Side-chain changes in a nanobody directed at a Mov34/MPN/PAD-1 family protein

The target was a Mov34/MPN/PAD-1 family protein from Gammaproteobacteria, possibly a single domain of it. The site comprised a helix and the neighbouring strands. Binding effects and structures described here came from computation, not measurement.

Target sequence: IGKHILLTMNRIWISEELVDTIITEIVSYAPLETGGAFFGYQAENNDIVITHLISSGPKAKHKKFSFEPDQEYQLSQMEIIYYENEGRLSYLGDWHSHPVSSP

Starting nanobody (124 residues): QVQLQESGGGLVQAGDSLRLSCAASGRIFAIYAVGWFRQAPGKEREFVAGIEWIGGSTHYADFVKGRFTISRDNVKNTVYLQMNSLKPEDTAVYYCAAQLFDSSSYSESEFDYWGQGTQVTVSS

Computed backbone of the complex, before any changes:
């Protein structure tokens, strides 16, 4: 019995600079969780291109087994990026870290 | 803030088609998904169809059975619900709603912003 899975393959593009930013953030907060939002666009071939990271924000809550981003900070950063790029970029999703395995 | 405005409702006969529109404005850059819900008199509001803002993945309630199609016009920031083969039981107020940030479901509680609704009436 099969699964109900869309089998369309999308590649995700992200620069080494942005990956290094994520890694630095994870290391900086360990053993607490951190995270952020991905911003970018979908190319004509359906690939996802991540162009910006939006940080957790100054009011984010970083705990050993949970993470709550500062959503109003993230919305205001999204607005800035959106207008700086003539409306061509949009919210793509989130990342967050689990530096310590949950019991 | 996201503002949503529905249009395209009206009175039609069974078997007819209608296309509903939902125009989004405001903080549209943070929209994750848009959904259509409907509420008949005396009933709970129920999910009809949803579309992810980026990527365009669609989801439909079982009662749709291929009769409705949800789509998005990226230039106009507008979501459409094409309703074909309408039945009297489709009579309801149709609402569009937007969900900011990723969510695990299309349940009503996961939608942050709602339109005013547009009446669809299907006579027999």

Residues are numbered sequentially along each chain, not by an antibody scheme, and all mutations were in the nanobody. Initially, its CDR1 and CDR3 loops met the target helix around Met78 and the strand at Tyr91, while CDR2 lay by target Gln42, Ser90 and Leu92. Each variant was built on and compared with the working design, the best up to that point.

With Phe29 to Gln in CDR1, predicted engagement faded sharply. The phenyl ring had rested against target Met78, Glu79 and Tyr82, while its backbone hydrogen-bonded to Ser90 and Tyr91. The variant could not be placed reliably, suggesting that a flexible amide poorly replaced this nonpolar surface.

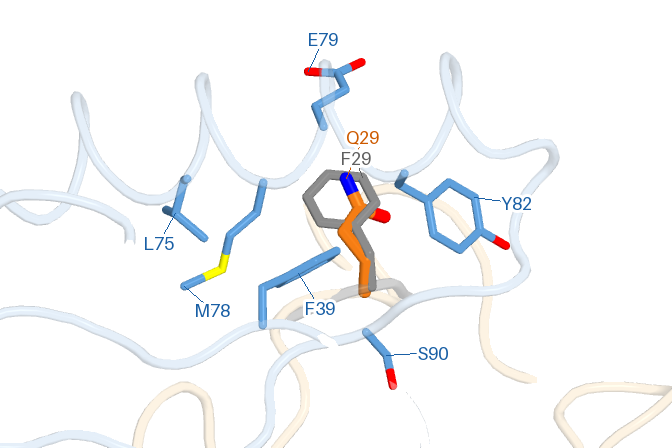
Phe29 to Gln near target Met78, Glu79 and Tyr82, with the old side chain gray, the new one orange and target residues blue. These views use one predicted model apiece and draw its polar contacts as dashes; the text counts only contacts that most of the models share.

Ile28 to Leu (CDR1) and Asp102 to Gln (CDR3) left predicted binding essentially unaffected. Position 28 lost contact with target Tyr82. Gln102 kept the backbone hydrogen bond to target Tyr91, met Gly93 and bonded to the Asp94 backbone, while nanobody Phe101 reached target Gln74. Gains and losses may have cancelled.

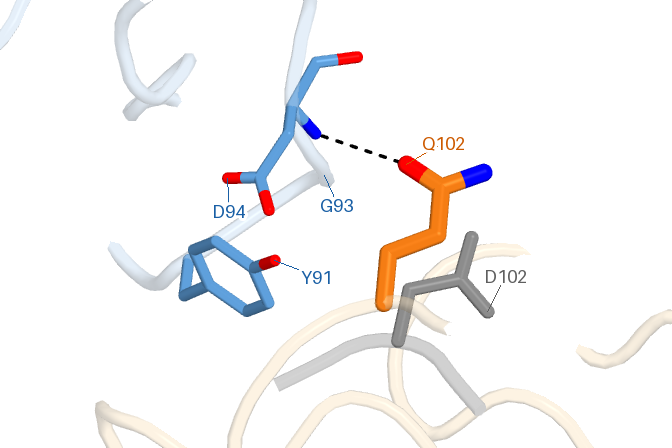
Asp102 to Gln beside target Tyr91, Gly93 and Asp94.

Swapping Arg27 to Leu in CDR1 gave a much weaker predicted binder. Arginine had lain against target Leu75, and no dependable pose remained. That contact alone did not explain the loss, although a positive charge may have suited the nearby acidic residues.

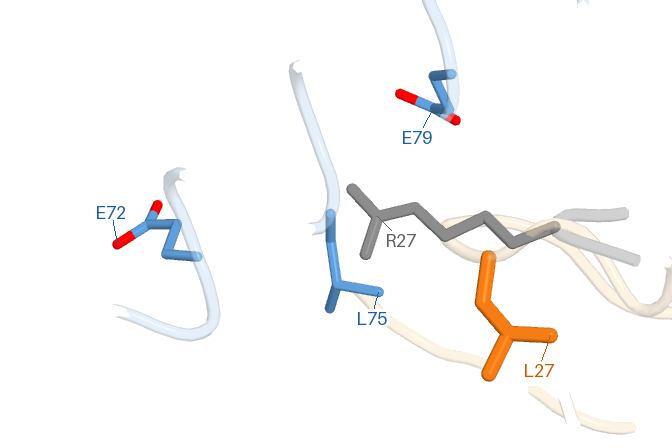
Arg27 to Leu near target Glu72, Leu75 and Glu79.

Ile31 to Trp (CDR1) with Phe101 to Tyr (CDR3) appeared strongly detrimental to modelled binding. Ile31 had only grazed target Tyr91, whereas Phe101 had nestled among Gln71, Leu75, Met78 and Tyr91. The variant's placement was uncertain, and either the bulky indole or the added hydroxyl could have been responsible.

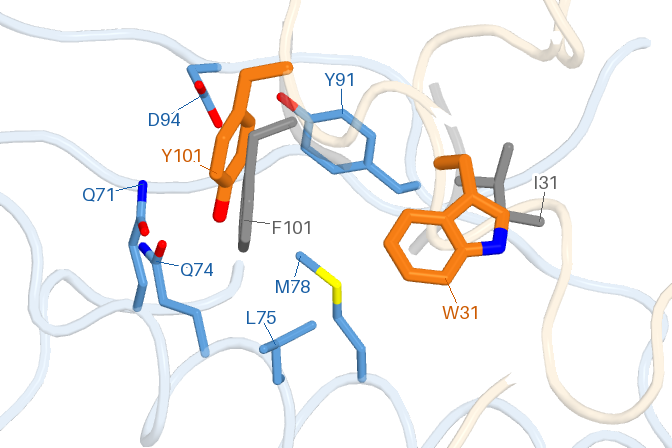
Phe101 to Tyr and Ile31 to Trp, laid onto the earlier pose, with target Gln71, Leu75, Met78 and Tyr91.

Introduced into the working design, Gly55 to Ala in CDR2 produced a predicted gain in binding. A backbone hydrogen bond to target Gln42 gave way to light contact with Asn10 and Gln42, and nanobody framework residue Arg72 now bonded to Gln42. Replacing the flexible glycine may have steadied the loop. This variant became the working design.

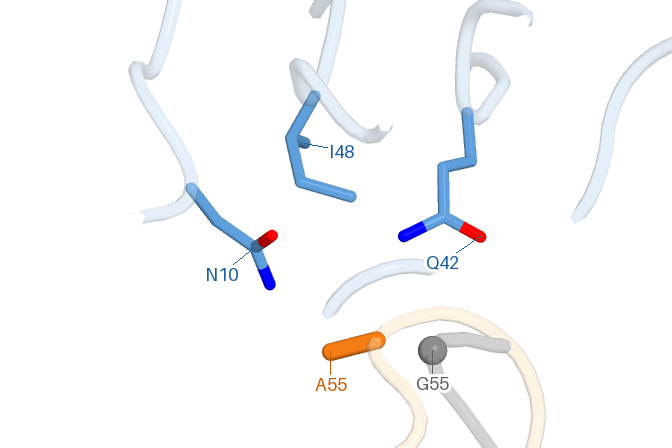
Gly55 to Ala near target Asn10, Gln42 and Ile48.

With Phe29 to Trp and Ile54 to Lys (CDR2), engagement likely fell steeply. Phe29 had fitted against the target helix and Ile54 against target Ser90 and Leu92, but the variant had no credible pose. A larger ring or a charge beside leucine could each have disrupted the fit.

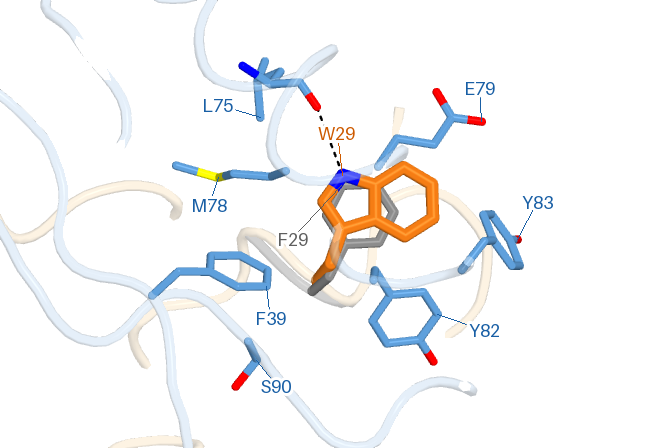
Phe29 to Trp near target Met78, Glu79 and Tyr82.

Ile28 to Glu and Phe101 to Leu were examined together, and greatly diminished predicted binding. The complex could not be modelled with confidence. Ile28 had merely brushed target Tyr82 and Ser90, so losing the well-embedded ring at 101 was a plausible cause, though the new charge could also have mattered.

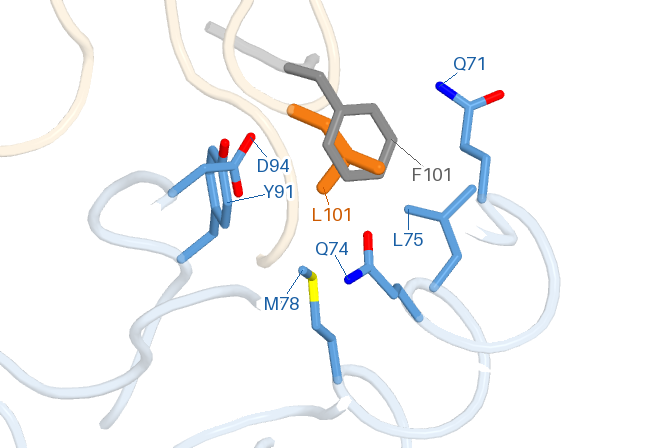
Phe101 to Leu among target Gln71, Leu75, Met78 and Tyr91.

Swapping Leu100 to Ile and Phe101 to Ala, both in CDR3, yielded a far weaker predicted binder. Its position on the target was unresolved. Leu100 had only skimmed target Tyr91, while alanine at 101 presumably left the space by Leu75 and Met78 unfilled.

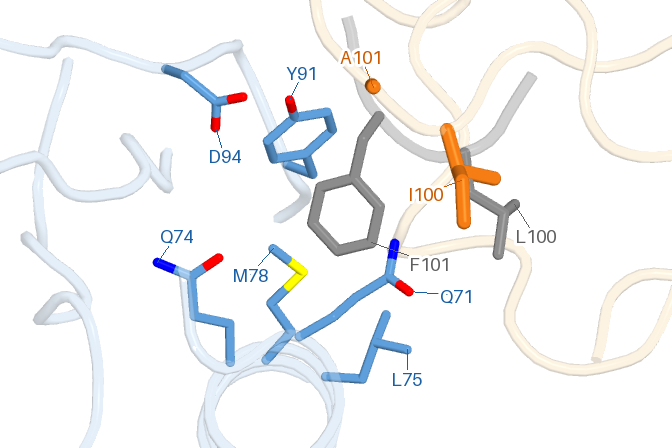
Phe101 to Ala and Leu100 to Ile, with target Leu75, Met78 and Tyr91.

Ile54 to Met appeared detrimental to predicted binding. Methionine kept the contacts with target Ser90 and Leu92, reached Tyr41 and Gln42, and formed a backbone hydrogen bond to Gln42, but nanobody Arg72 lost its bond to that residue. The wider reach apparently did not compensate for this loss or for the greater flexibility.

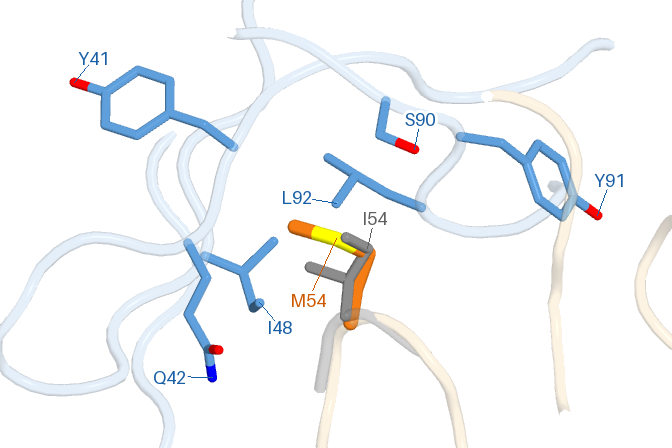
Ile54 to Met near target Tyr41, Gln42, Ser90 and Leu92.

Ile54 to Val with Ala55 to Gly produced a loss in computed binding. The shorter valine touched target Leu92 but not Ser90. Gly55 regained its bond to target Gln42, while the bonds from nanobody Arg72 to Gln42 and from the Phe29 backbone to target Ser90 disappeared. The reversal at 55 obscured valine's own effect.

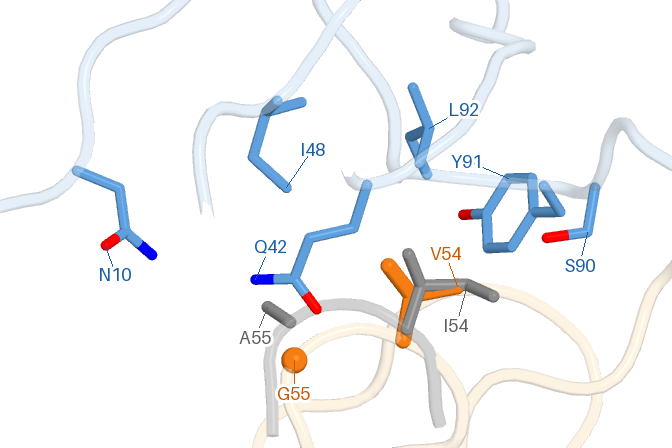
Ile54 to Val and Ala55 to Gly near target Gln42, Ser90 and Leu92.

The variant with Phe29 to Leu and Leu100 to Tyr likely lost much of its engagement. No trustworthy pose emerged. Leucine lacked the flat ring that had covered target Met78 and Tyr82, and tyrosine added bulk at the margin of target Tyr91; either could have been harmful.

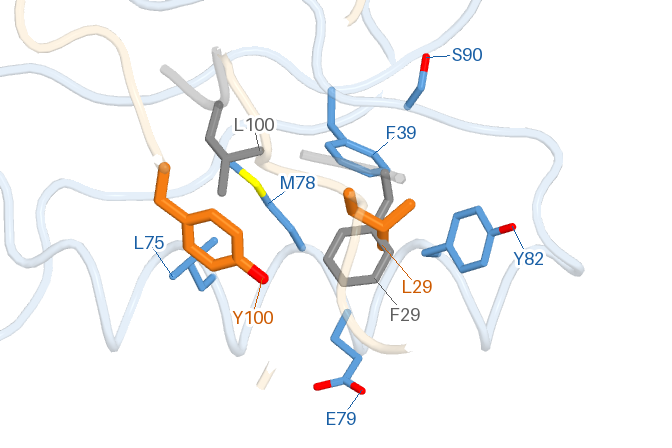
Phe29 to Leu and Leu100 to Tyr, with target Met78, Glu79 and Tyr82.

Leu100 to Met, examined alone, left predicted binding about unchanged. Both side chains made only glancing contact with target Tyr91, consistent with a peripheral position.

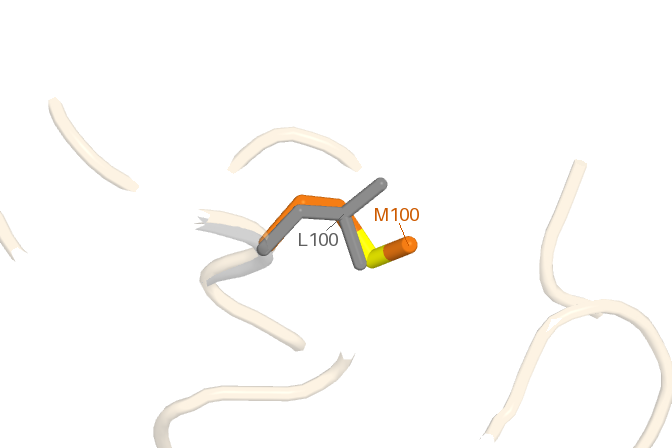
Leu100 to Met, with no target residue close enough to be drawn.

With Tyr32 to Phe (CDR1) and Ala55 to Asn swapped in, the nanobody was predicted to bind much like the working design. The ring at 32 stayed on target Tyr91 but lost Gly93, and Asn55 lightly touched target Gln42 and Ile48 instead of Asn10 and Gln42. Neither the hydroxyl nor alanine itself seemed essential.

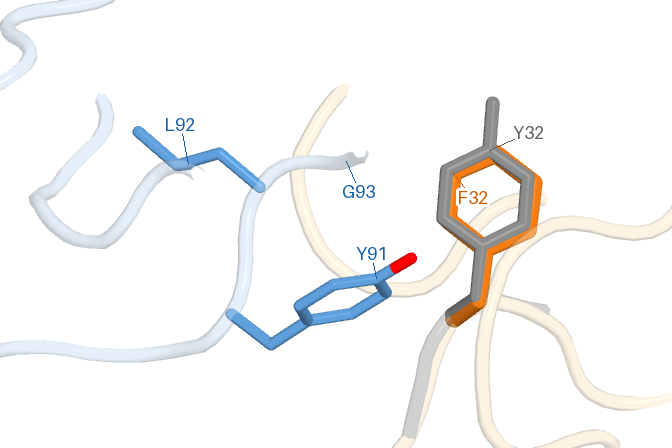
Tyr32 to Phe beside target Tyr91, Leu92 and Gly93.

Phe29 to Tyr with Asp102 to Glu appeared beneficial to predicted binding. Tyr29 preserved the ring contacts and backbone bonds of phenylalanine. The longer Glu102 kept its bond to target Tyr91, met Gly93 and bonded to the Asp94 backbone despite their like charges. Nanobody Ala55 also gained a backbone bond to target Gln42. Neither mutation could be credited alone, and both entered the working design.

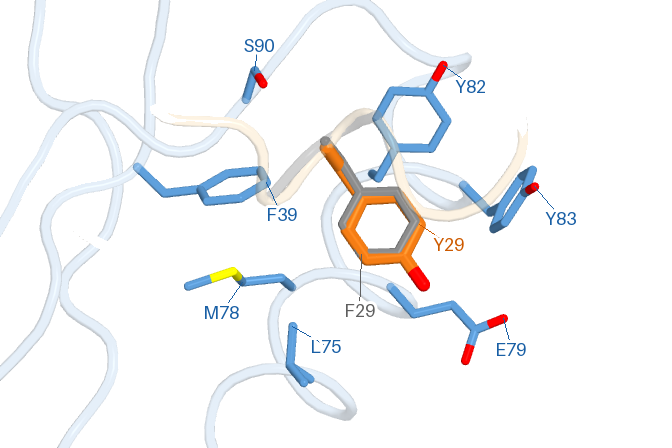
Phe29 to Tyr near target Met78, Glu79, Tyr82 and Tyr83.

Introduced together, Glu52 to Arg (CDR2) and Leu100 to Val produced a predicted gain in binding. Neither old residue had held a persistent contact. Arg52 hydrogen-bonded to the backbone of target Leu92, and Val100 grazed Leu75. The new bond was a plausible contributor, though its effect was not isolated. Both mutations were carried forward.

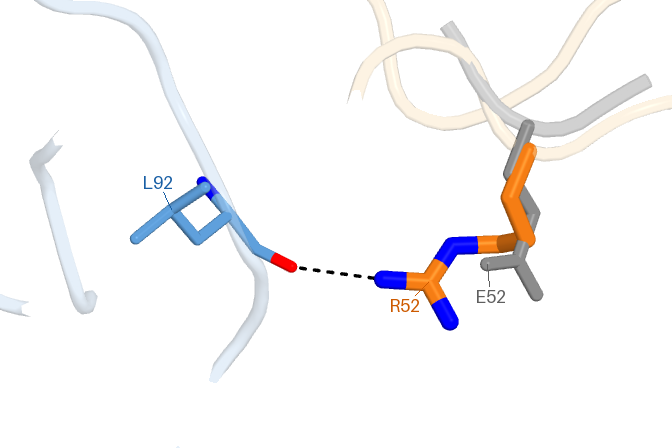
Glu52 to Arg beside target Leu92.

With Glu102 to Arg, predicted engagement dropped sharply. Arginine retained the backbone bond to target Tyr91 but lost the Gly93 contact and the bond to the Asp94 backbone. Although opposite in charge to Asp94, it formed no salt bridge, suggesting that fit along the strand mattered more than charge pairing.

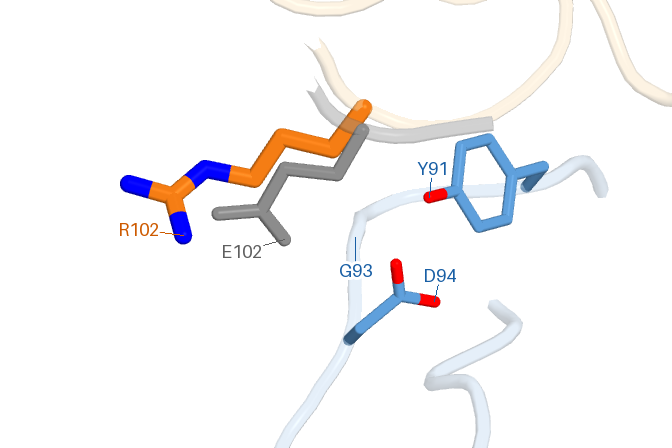
Glu102 to Arg beside target Tyr91, Gly93 and Asp94.

Tyr29 to Lys and Phe101 to Tyr, examined together, greatly diminished modelled binding. The pose shifted. Lys29 lost the backbone bonds to the target strand and instead lay against target Leu75, Met78 and Tyr91, with a hydrogen bond to Gln74 and a salt bridge to Asp94. Tyr101 made no lasting contact. The new polar pairs apparently could not replace the two aromatic anchors.

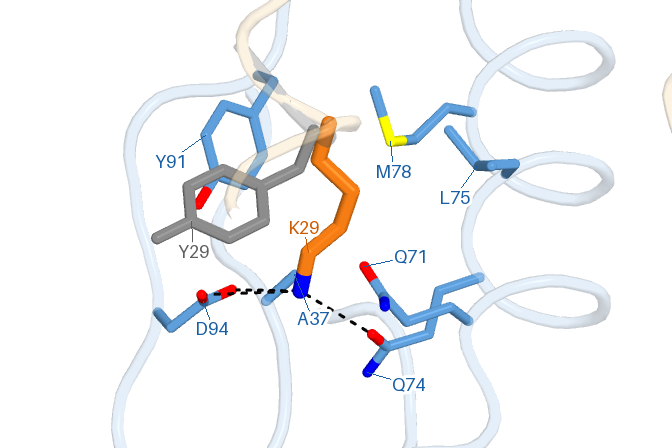
Tyr29 to Lys, with the old binder laid onto the new pose, near target Gln74, Met78, Tyr91 and Asp94.

Swapping Phe101 to Ile and Glu102 to Gln gave a much weaker predicted binder. Ile101 touched target Gln71 and Met78 but lost Gln74, Leu75 and Tyr91. Gln102 kept both hydrogen bonds, trading contact with target Gly93 for Asp94. Since glutamine had been tolerated earlier, the missing ring was the likelier cause.

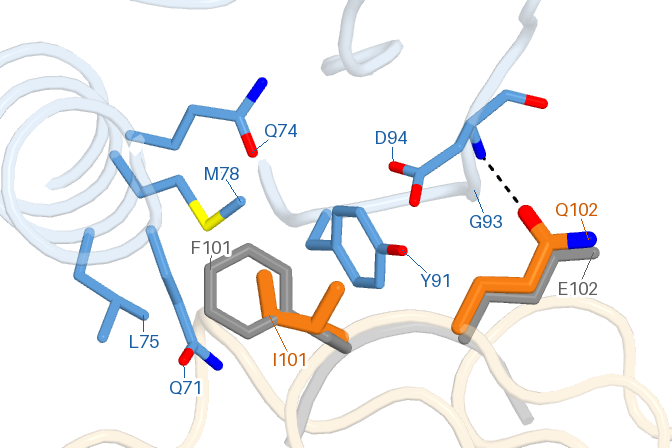
Phe101 to Ile and Glu102 to Gln near target Leu75, Met78, Tyr91 and Asp94.

The best design overall combined Phe29 to Tyr, Glu52 to Arg, Gly55 to Ala, Leu100 to Val and Asp102 to Glu. Its predicted binding far exceeded that of the start, and its interface was modelled with confidence.

Final nanobody: QVQLQESGGGLVQAGDSLRLSCAASGRIYAIYAVGWFRQAPGKEREFVAGIRWIAGSTHYADFVKGRFTISRDNVKNTVYLQMNSLKPEDTAVYYCAAQVFESSSYSESEFDYWGQGTQVTVSS

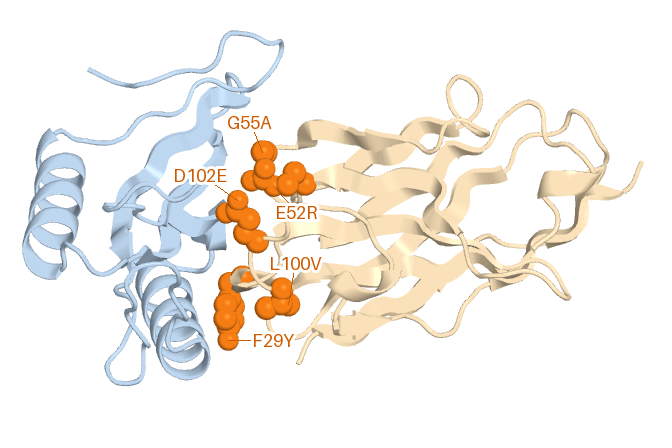
The final complex, with the target pale blue, the nanobody pale orange and side chains that differ from the start as orange spheres.

The predictions favored two aromatic anchors against the target helix: tyrosine or phenylalanine at nanobody position 29, beside target Met78, Glu79 and Tyr82, and phenylalanine at 101, among target Leu75, Met78 and Tyr91. They also favored hydrogen bonds along the target's Ser90 to Asp94 stretch, made by the backbones of nanobody residues 29 and 102 and the side chains of Arg52 and Glu102. A ring at 32 against target Tyr91, isoleucine at 54 against Ser90 and Leu92, and alanine rather than glycine at 55 completed the interface, with the Ala55 backbone bonded to target Asn10 in the final model. Position 100 tolerated modest nonpolar substitutions.

The predictions disfavored glutamine at 29, leucine at 27, methionine at 54 and arginine at 102. Every variant that lost the ring at 29, enlarged it to tryptophan or replaced Phe101 also fared much worse, although most carried a second mutation.